Scientist: The starting design is a nanobody against a bacterial protein adenylyltransferase. How does it sit?

Target: MKRYKVAKPHLIPNTNVLKNIPGITSQEDLDRFELLSFLARLDTTPEGDLSTNHLKKIHAHSLQDVYEWAGEFRNVPIEKGTSVFCRPEFIVQEIDKITKSINIIKLKKMDFKMFSKNPAEIVGELNAVHPFLDGNGRAVRVYAQKLSKTVGYELNVSDLRGDAWNEASEKSFLGDNQLLYQILQEHLSQI

Nanobody: QVQLQESGGGLVQAGGSLRLSCAASEHSFSNYALGWFRQAPGKEREFVAAIRARGGSTYYADSVKGRFTISRDNAKRTQYLQMSSLKPEDTAVYYCAALRGLYWALNAEKYDYWGQGTQVTVSS

The predicted pose of the binder on its target:
């Protein structure tokens, strides 16, 4: 499980575990609960216009049983290892740039090979911002699924997890999207 | 181990322009967020400008916004700081810096690699 440096008010006292609705104090147990909660709500994630607000609604829906702040962009900096994510004061601006850059008309004109790189680029950009305190990868994968469906493709999010996903994400944080391209392409199919 | 070397500093009259360059030794240069900092005599080193890895989003200190432009050429492993409408207050040693990852930081202590600095002097 990947860990972020987060300010103490967001952690359960005397732990490195984020405050959570059930009060789980074990990181392993929280990870398991978060995954099960996400999967249980995956089939009912909200439709929308792929706006910034749509991304926030996806996060809120998916994680509402886990975190009181589900759907809210963080207001504190976070880091992972040597990686620095977008500063809180710029999150809205950076996410808006990404969501407004999506051109559905252009994407629909692409064949499968050309299109399949686009979800990975968008996922990589959104993940680089890392706009939520946690649950970023989960929300971004569902967002990519909604994008893909809008242009006529199905992205299998339920199996897009585990060590392969974590490795692809880590390389992407360091600027290398090749594993991210591969894993998303492998889970993408024509409707 | 990234090695950075600044060039392009010098003496310029107020209102003038200079272009600073920072060449890097690392072939994976595109995977680094890049920054410029400056330090005037008797003052602490301060943030000037940054550009994320691969290019794209930039950020500027309020004191230079609209006058300075940061850019990068990943094929040449070089970043640039184009300075225009220079003021005597811009006089400082300018340092380029690199941070592994996609996004830049405002705090100098986050950057692992630094150039030796180049002097910029703006006369009134």
């Amino acid at each position: 499980m990947k860990r972020y440096k987060v300010a103490k008010p967001h952690l359960i006292p005397n732990t490195n575990v984020l405050k959570n609705i059930p009060g789980i104090t074990s990181q392993e147990d929280l990870d398991r609960f978060e995954l099960l909660s996400f999967l249980a709500r995956l089939d009912t994630t909200p439709e929308g216009d792929l706006s910034t607000n749509h991304l926030k609604k996806i996060h809120a829906h998916s994680l509402q049983d886990v975190y009181e702040w589900a759907g809210e962009f963080r207001n504190v900096p976070i880091e992972k290892g040597t990686s620095v994510f977008c500063r809180p004061e710029f999150i809205v601006q950076e996410i808006d740039k990404i969501t407004k850059s999506i051109n559905i008309i252009k994407l629909k004109k692409m064949d499968f090979k050309m299109f399949s790189k686009n979800p990975a680029e968008i996922v990589g950009e959104l993940n680089a911002v890392h706009p939520f305190l946690d649950g970023n990868g989960r929300a971004v994968r569902v967002y990519a699924q909604k994008l893909s469906k809008t242009v006529g493709y199905e992205l299998n999010v339920s199996d897009l997890r585990g060590d392969a996903w974590n490795e692809a994400s880590e390389k992407s944080f360091l600027g290398d999207n090749q594993l991210l391209y591969q894993i998303l392409q492998e889970h993408l199919s024509q409707i | 181990q990234v090695q950075l070397q600044e060039s392009g500093g010098g003496l310029v009259q107020a209102g003038g322009s200079l272009r600073l360059s920072c060449a890097a030794s690392e072939h994976s240069f595109s995977n680094y967020a890049l920054g410029w900092f400056r330090q005037a005599p008797g003052k602490e080193r301060e943030f000037v400008a940054a550009i994320r890895a691969r290019g794209g989003s930039t950020y500027y200190a309020d004191s230079v916004k609209g006058r300075f432009t940061i850019s990068r050429d990943n094929a040449k492993r070089t970043q640039y700081l184009q300075m225009s409408s220079l003021k005597p207050e811009d006089t400082a040693v300018y340092y380029c810096a690199a941070l592994r990852g996609l996004y830049w930081a405002l705090n100098a202590e986050k950057y692992d690699y630094w150039g030796q600095g180049t002097q910029v002097t703006v006369s009134s």

Colleague: All the structures and binding outcomes here come from computation, not measurement. Numbering runs sequentially along each chain. The binder's CDR3 lies across the target's loop from V84 to R87, with binder Y103 also reaching the neighbouring helices. In CDR2, binder R52 forms a salt bridge with target E125.

Scientist: One mutant changes R to E at position 54, S to G at 57 and Y to F at 103. These hydrogen-bond to the target's G175 backbone, E94 and E94 again, respectively. Is that predicted to be beneficial?

Colleague: No, it is highly detrimental, with no reliable pose. Losing those polar contacts together probably costs too much, so the starting design stays.

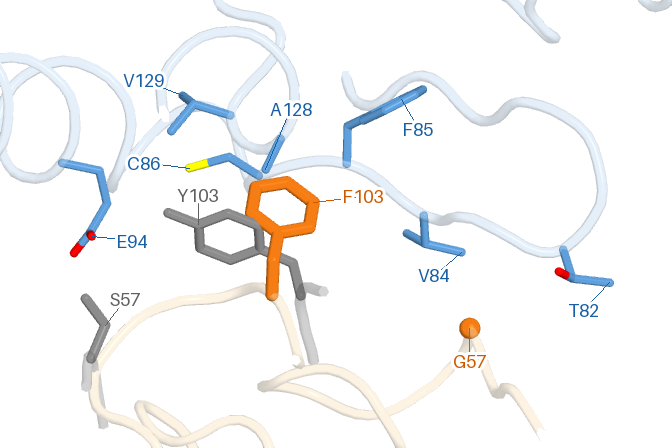
Y to F at 103 and S to G at 57 near target F85, C86 and E94, with old side chains gray, new ones orange and target residues blue. Throughout, dashed lines are the polar contacts of just the one model drawn; the discussion ignores those that don't recur across predictions.

Scientist: Does G to S at position 101, where glycine only grazes target F173, weaken or strengthen the predicted grip?

Colleague: It strengthens it. Serine hydrogen-bonds to the target's V84 backbone, probably steadying CDR3 against that loop. This becomes the best design so far.

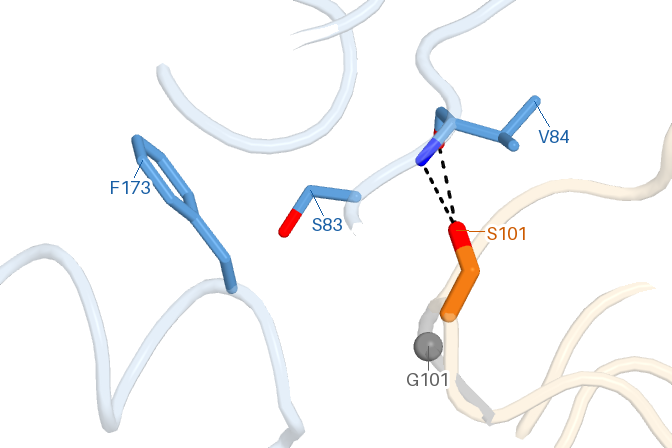
G to S at 101, with target S83, V84 and F173.

Scientist: Take Y to T at position 59 with Y to I at 103. Binder Y59 rests on target F90, while Y103 packs against target F85, C86, E94, A128 and V129. Help or harm?

Colleague: It harms predicted binding badly, leaving no dependable pose. Smaller, branched side chains probably cannot cover what the rings do.

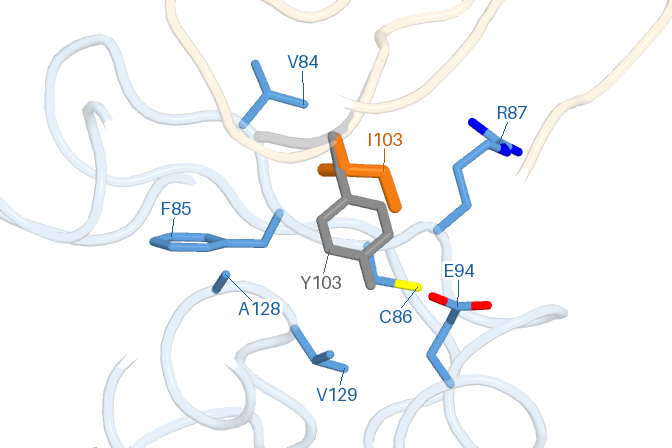
Y to I at 103, overlaid on the earlier pose near target F85, C86 and E94.

Scientist: What's the predicted effect of R to M at position 54 with Y to Q at 59? Binder R54 now bonds to target E125 and G175, and Y59 touches target F90.

Colleague: Negative, and the pose is uncertain. Methionine cannot make those polar bonds and glutamine lacks a ring, so either could be responsible.

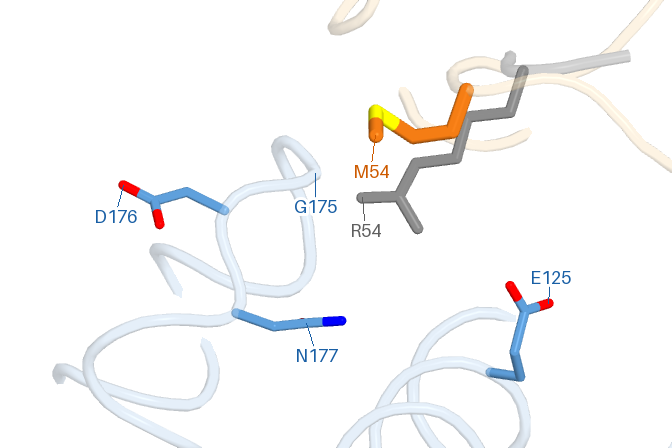
R to M at 54, with target E125, G175 and D176.

Scientist: Is Y to I at position 59 with S to F at 101 expected to be beneficial? The old residues contact target F90 and the V84 backbone, respectively.

Colleague: No, it is very detrimental, and no convincing pose emerges. Phenylalanine lacks serine's hydroxyl and may crowd the target's loop, though losing binder Y59 could matter too.

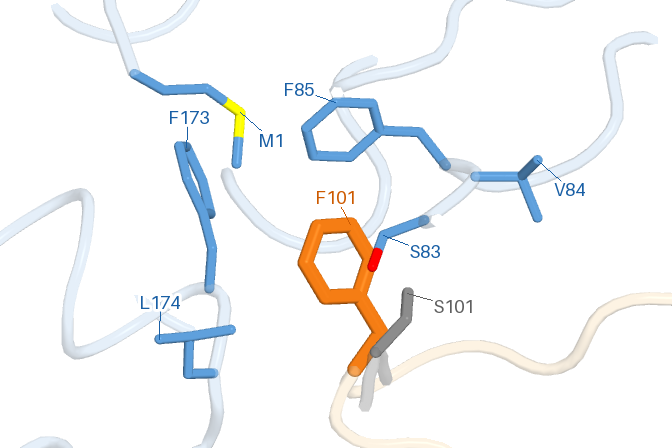
S to F at 101, with target V84, F85 and F173.

Scientist: Consider L to T at position 99, Y to F at 103 and L to E at 106. The leucines touch target V84 and R87, and the tyrosine bonds to target E94. Weaker or stronger?

Colleague: The modelled grip weakens, without a trustworthy pose. Reduced hydrophobic packing and the missing hydroxyl are both plausible causes.

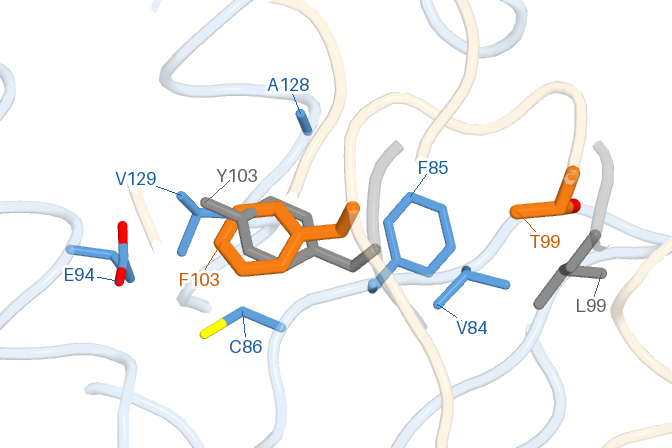
Y to F at 103 and L to T at 99, with target V84, F85 and E94.

Scientist: Does R to Y at position 100 with Y to S at 103 help or harm? The arginine lies against target L174, and the tyrosine spans the target's loop and helices.

Colleague: It greatly harms predicted binding, and the pose is unresolved. Serine probably leaves tyrosine's space empty, though the replacements cannot be judged separately.

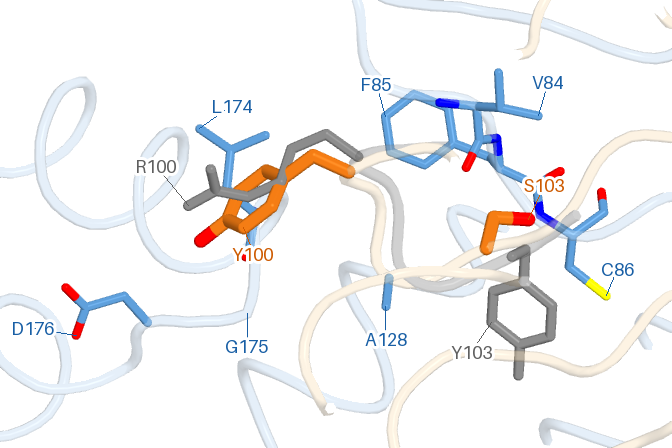
Y to S at 103 and R to Y at 100, overlaid on the earlier pose near target F85, A128 and L174.

Scientist: And the effect of Y to R at position 103 alone, where the ring packs on target F85 and V129 and the hydroxyl bonds to target E94?

Colleague: Strongly negative in the prediction, with no credible pose. Arginine could in principle pair with glutamate, but a flexible, charged chain apparently cannot replace the ring in this largely hydrophobic site.

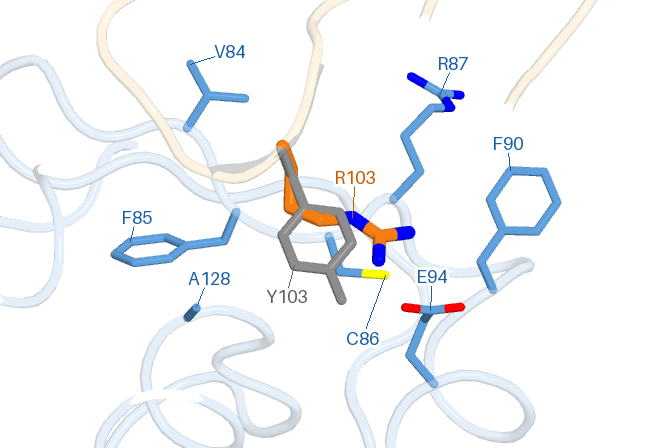
Y to R at 103, overlaid on the earlier pose near target F85, F90 and E94.

Scientist: Another mutant has L to A at position 102, A to D at 105 and L to I at 106. The old residues touch target A128, V84 and R87, respectively. Beneficial?

Colleague: Yes, it is predicted to be, and becomes the best design so far. Binder A102 makes a backbone-to-backbone hydrogen bond with target F173, D105 meets target R87, and I106 touches target R87 and F90. Binder R54 loses its bond to target G175, and Y103 its packing on target F85. A closer backbone approach and an acid beside arginine may outweigh those losses.

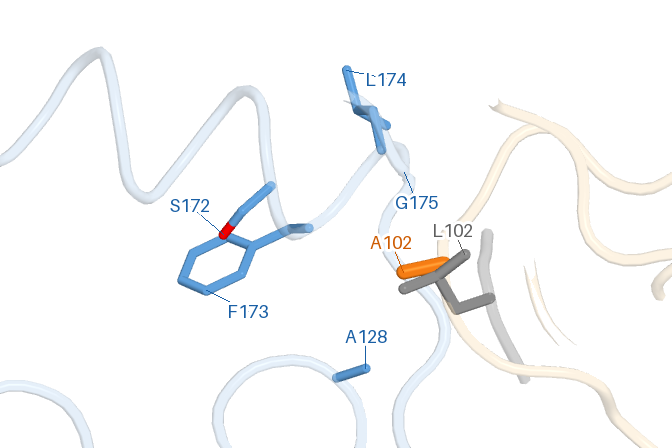
L to A at 102, with target A128, F173 and G175.

Scientist: Does A to S at position 33 with R to S at 54 weaken or strengthen the grip? Binder A33 has no steady contact, and R54 now just brushes the target around G175.

Colleague: It strengthens the predicted grip considerably, and both carry forward. Binder S54 hydrogen-bonds to target E125, while S33 still makes no lasting contact. Binder N31 and R100 gain packing on target L174, and R52 bonds to the target's F173 backbone. A shorter side chain at 54 may let CDR2 settle, though an indirect contribution from 33 is possible.

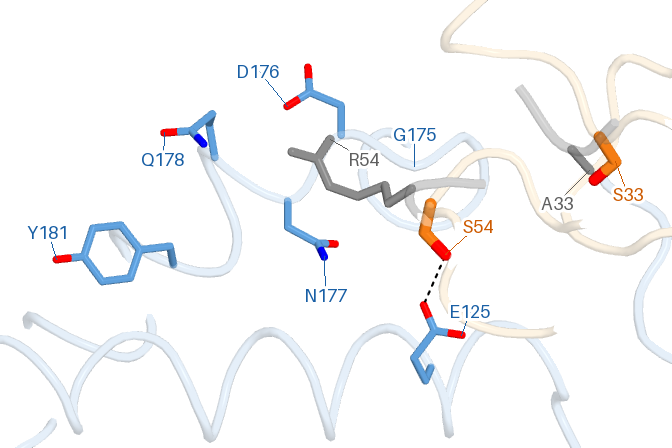
R to S at 54 and A to S at 33, with target E125, G175 and D176.

Scientist: Now S to D at position 57, Y to F at 103 and D to V at 105. The first two hydrogen-bond to target E94, and the aspartate now forms a salt bridge with target R87. Help or harm?

Colleague: Severe predicted harm, with no reliable pose. The mutant removes those bonds and puts an acid near target E94, which probably repels it.

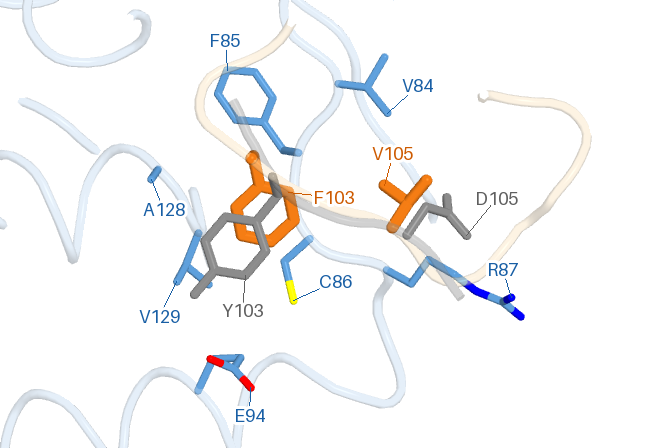
Y to F at 103 and D to V at 105, with target F85, R87 and E94.

Scientist: What's the effect of S to N at position 101 with N to D at 107? Serine bonds to the target's V84 backbone, and asparagine skims target R87.

Colleague: Positive in the model, making this the best design so far. Binder N101 packs on target T82 and pairs backbones with target V84. Binder A102 trades its V84 backbone bond and F85 contact for packing on V84, and R100 leaves target L174. Binder D107 hardly touches target R87, though its charge may help. The contacts don't clearly explain the gain.

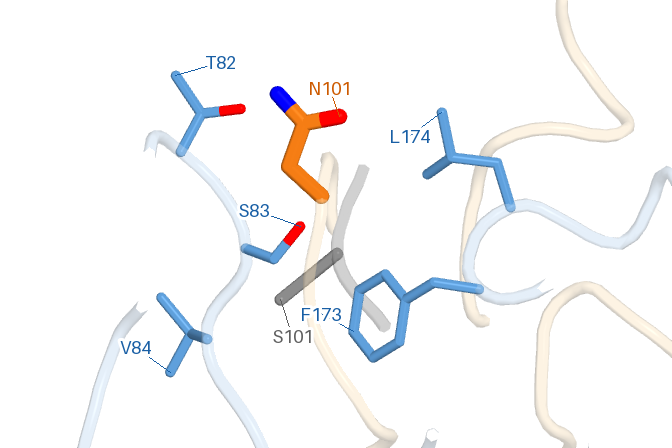
S to N at 101, with target T82, S83 and V84.

Scientist: Take A to L at position 102, Y to I at 103 and W to F at 104. Alanine touches target V84, tyrosine bonds to target V84 and E94, and tryptophan covers target F90 and E94. Beneficial?

Colleague: No, the prediction is much worse, with no settled pose. Shrinking two neighbouring aromatics probably strips away central packing.

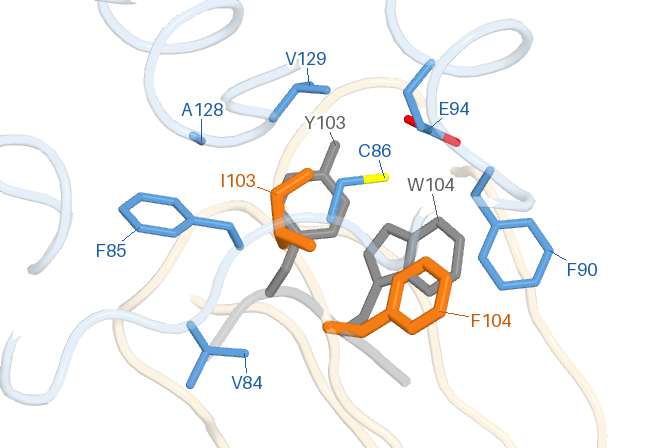
Y to I at 103 and W to F at 104, with target F85, F90 and E94.

Scientist: Do N to S at position 101 and A to R at 102 weaken or strengthen the grip? Both old residues contact target V84, and the asparagine also touches target T82.

Colleague: They weaken the computed grip sharply. Binder S101 bonds to the target's V84 backbone, and R102 packs on target A128 and F173 and bonds to the S172 and F173 backbones. But the pose shifts, and binder R52, A53 and Y59 lose contacts with target F173, L174 and Q93. Since serine works at 101 in earlier designs, arginine's bulk is the likelier cause.

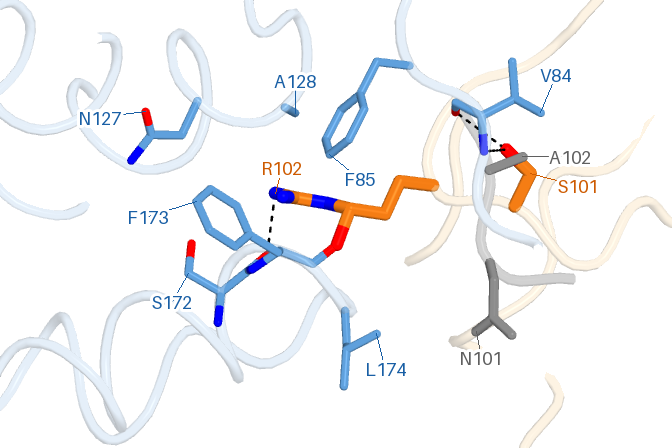
A to R at 102 and N to S at 101, with target V84, S172 and F173.

Scientist: Consider S to Y at position 54, Y to R at 103 and I to L at 106. Serine bonds to target E125, tyrosine to target V84 and E94, and isoleucine touches target F90. Help or harm?

Colleague: Predicted binding suffers greatly, and the pose is in doubt. Arginine at 103 is damaging alone in an earlier design, and tyrosine may crowd position 54.

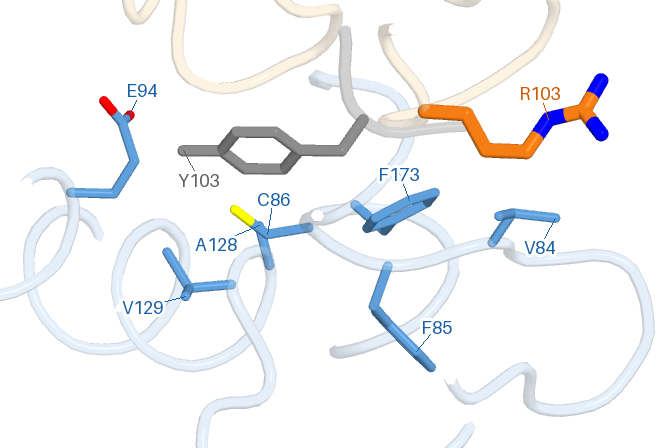
Y to R at 103, overlaid on the earlier pose near target F85, E94 and V129.

Scientist: Which design is best overall?

Colleague: The one carrying S33, S54, N101, A102, D105, I106 and D107. It is predicted to bind far better than the start, with a confidently modelled interface.

Final design: QVQLQESGGGLVQAGGSLRLSCAASEHSFSNYSLGWFRQAPGKEREFVAAIRASGGSTYYADSVKGRFTISRDNAKRTQYLQMSSLKPEDTAVYYCAALRNAYWDIDAEKYDYWGQGTQVTVSS

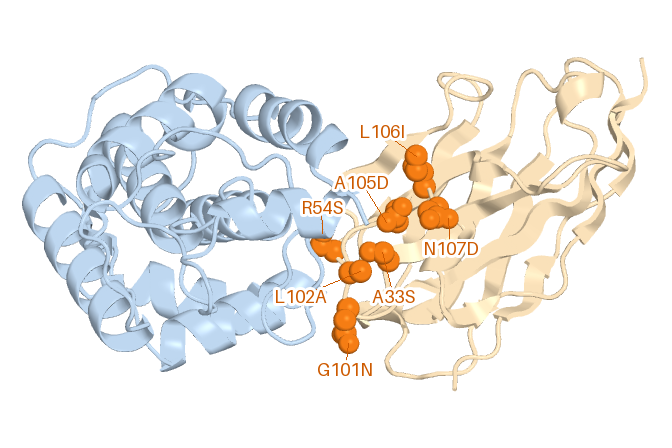
The final complex, with the target pale blue, the binder pale orange and side chains that differ from the start as orange spheres.

Scientist: So what does this target want from a binder?

Colleague: The predictions favor tyrosine at 103, packed between the target's loop and helices and bonded to its E94. Every mutant replacing it fares worse, though only arginine is tried alone. Binder Y59, W104 and I106 supply rings and hydrophobic surface against target F90, while N101 and a small A102 follow target V84. Polar partners complete the fit: binder R52 and S54 for target E125, S57 for target E94, and D105 for target R87. With the caution that most replacements come in groups, the predictions argue against losing those rings, a bulky ring at 101, arginine at 102 and an acid facing target E94.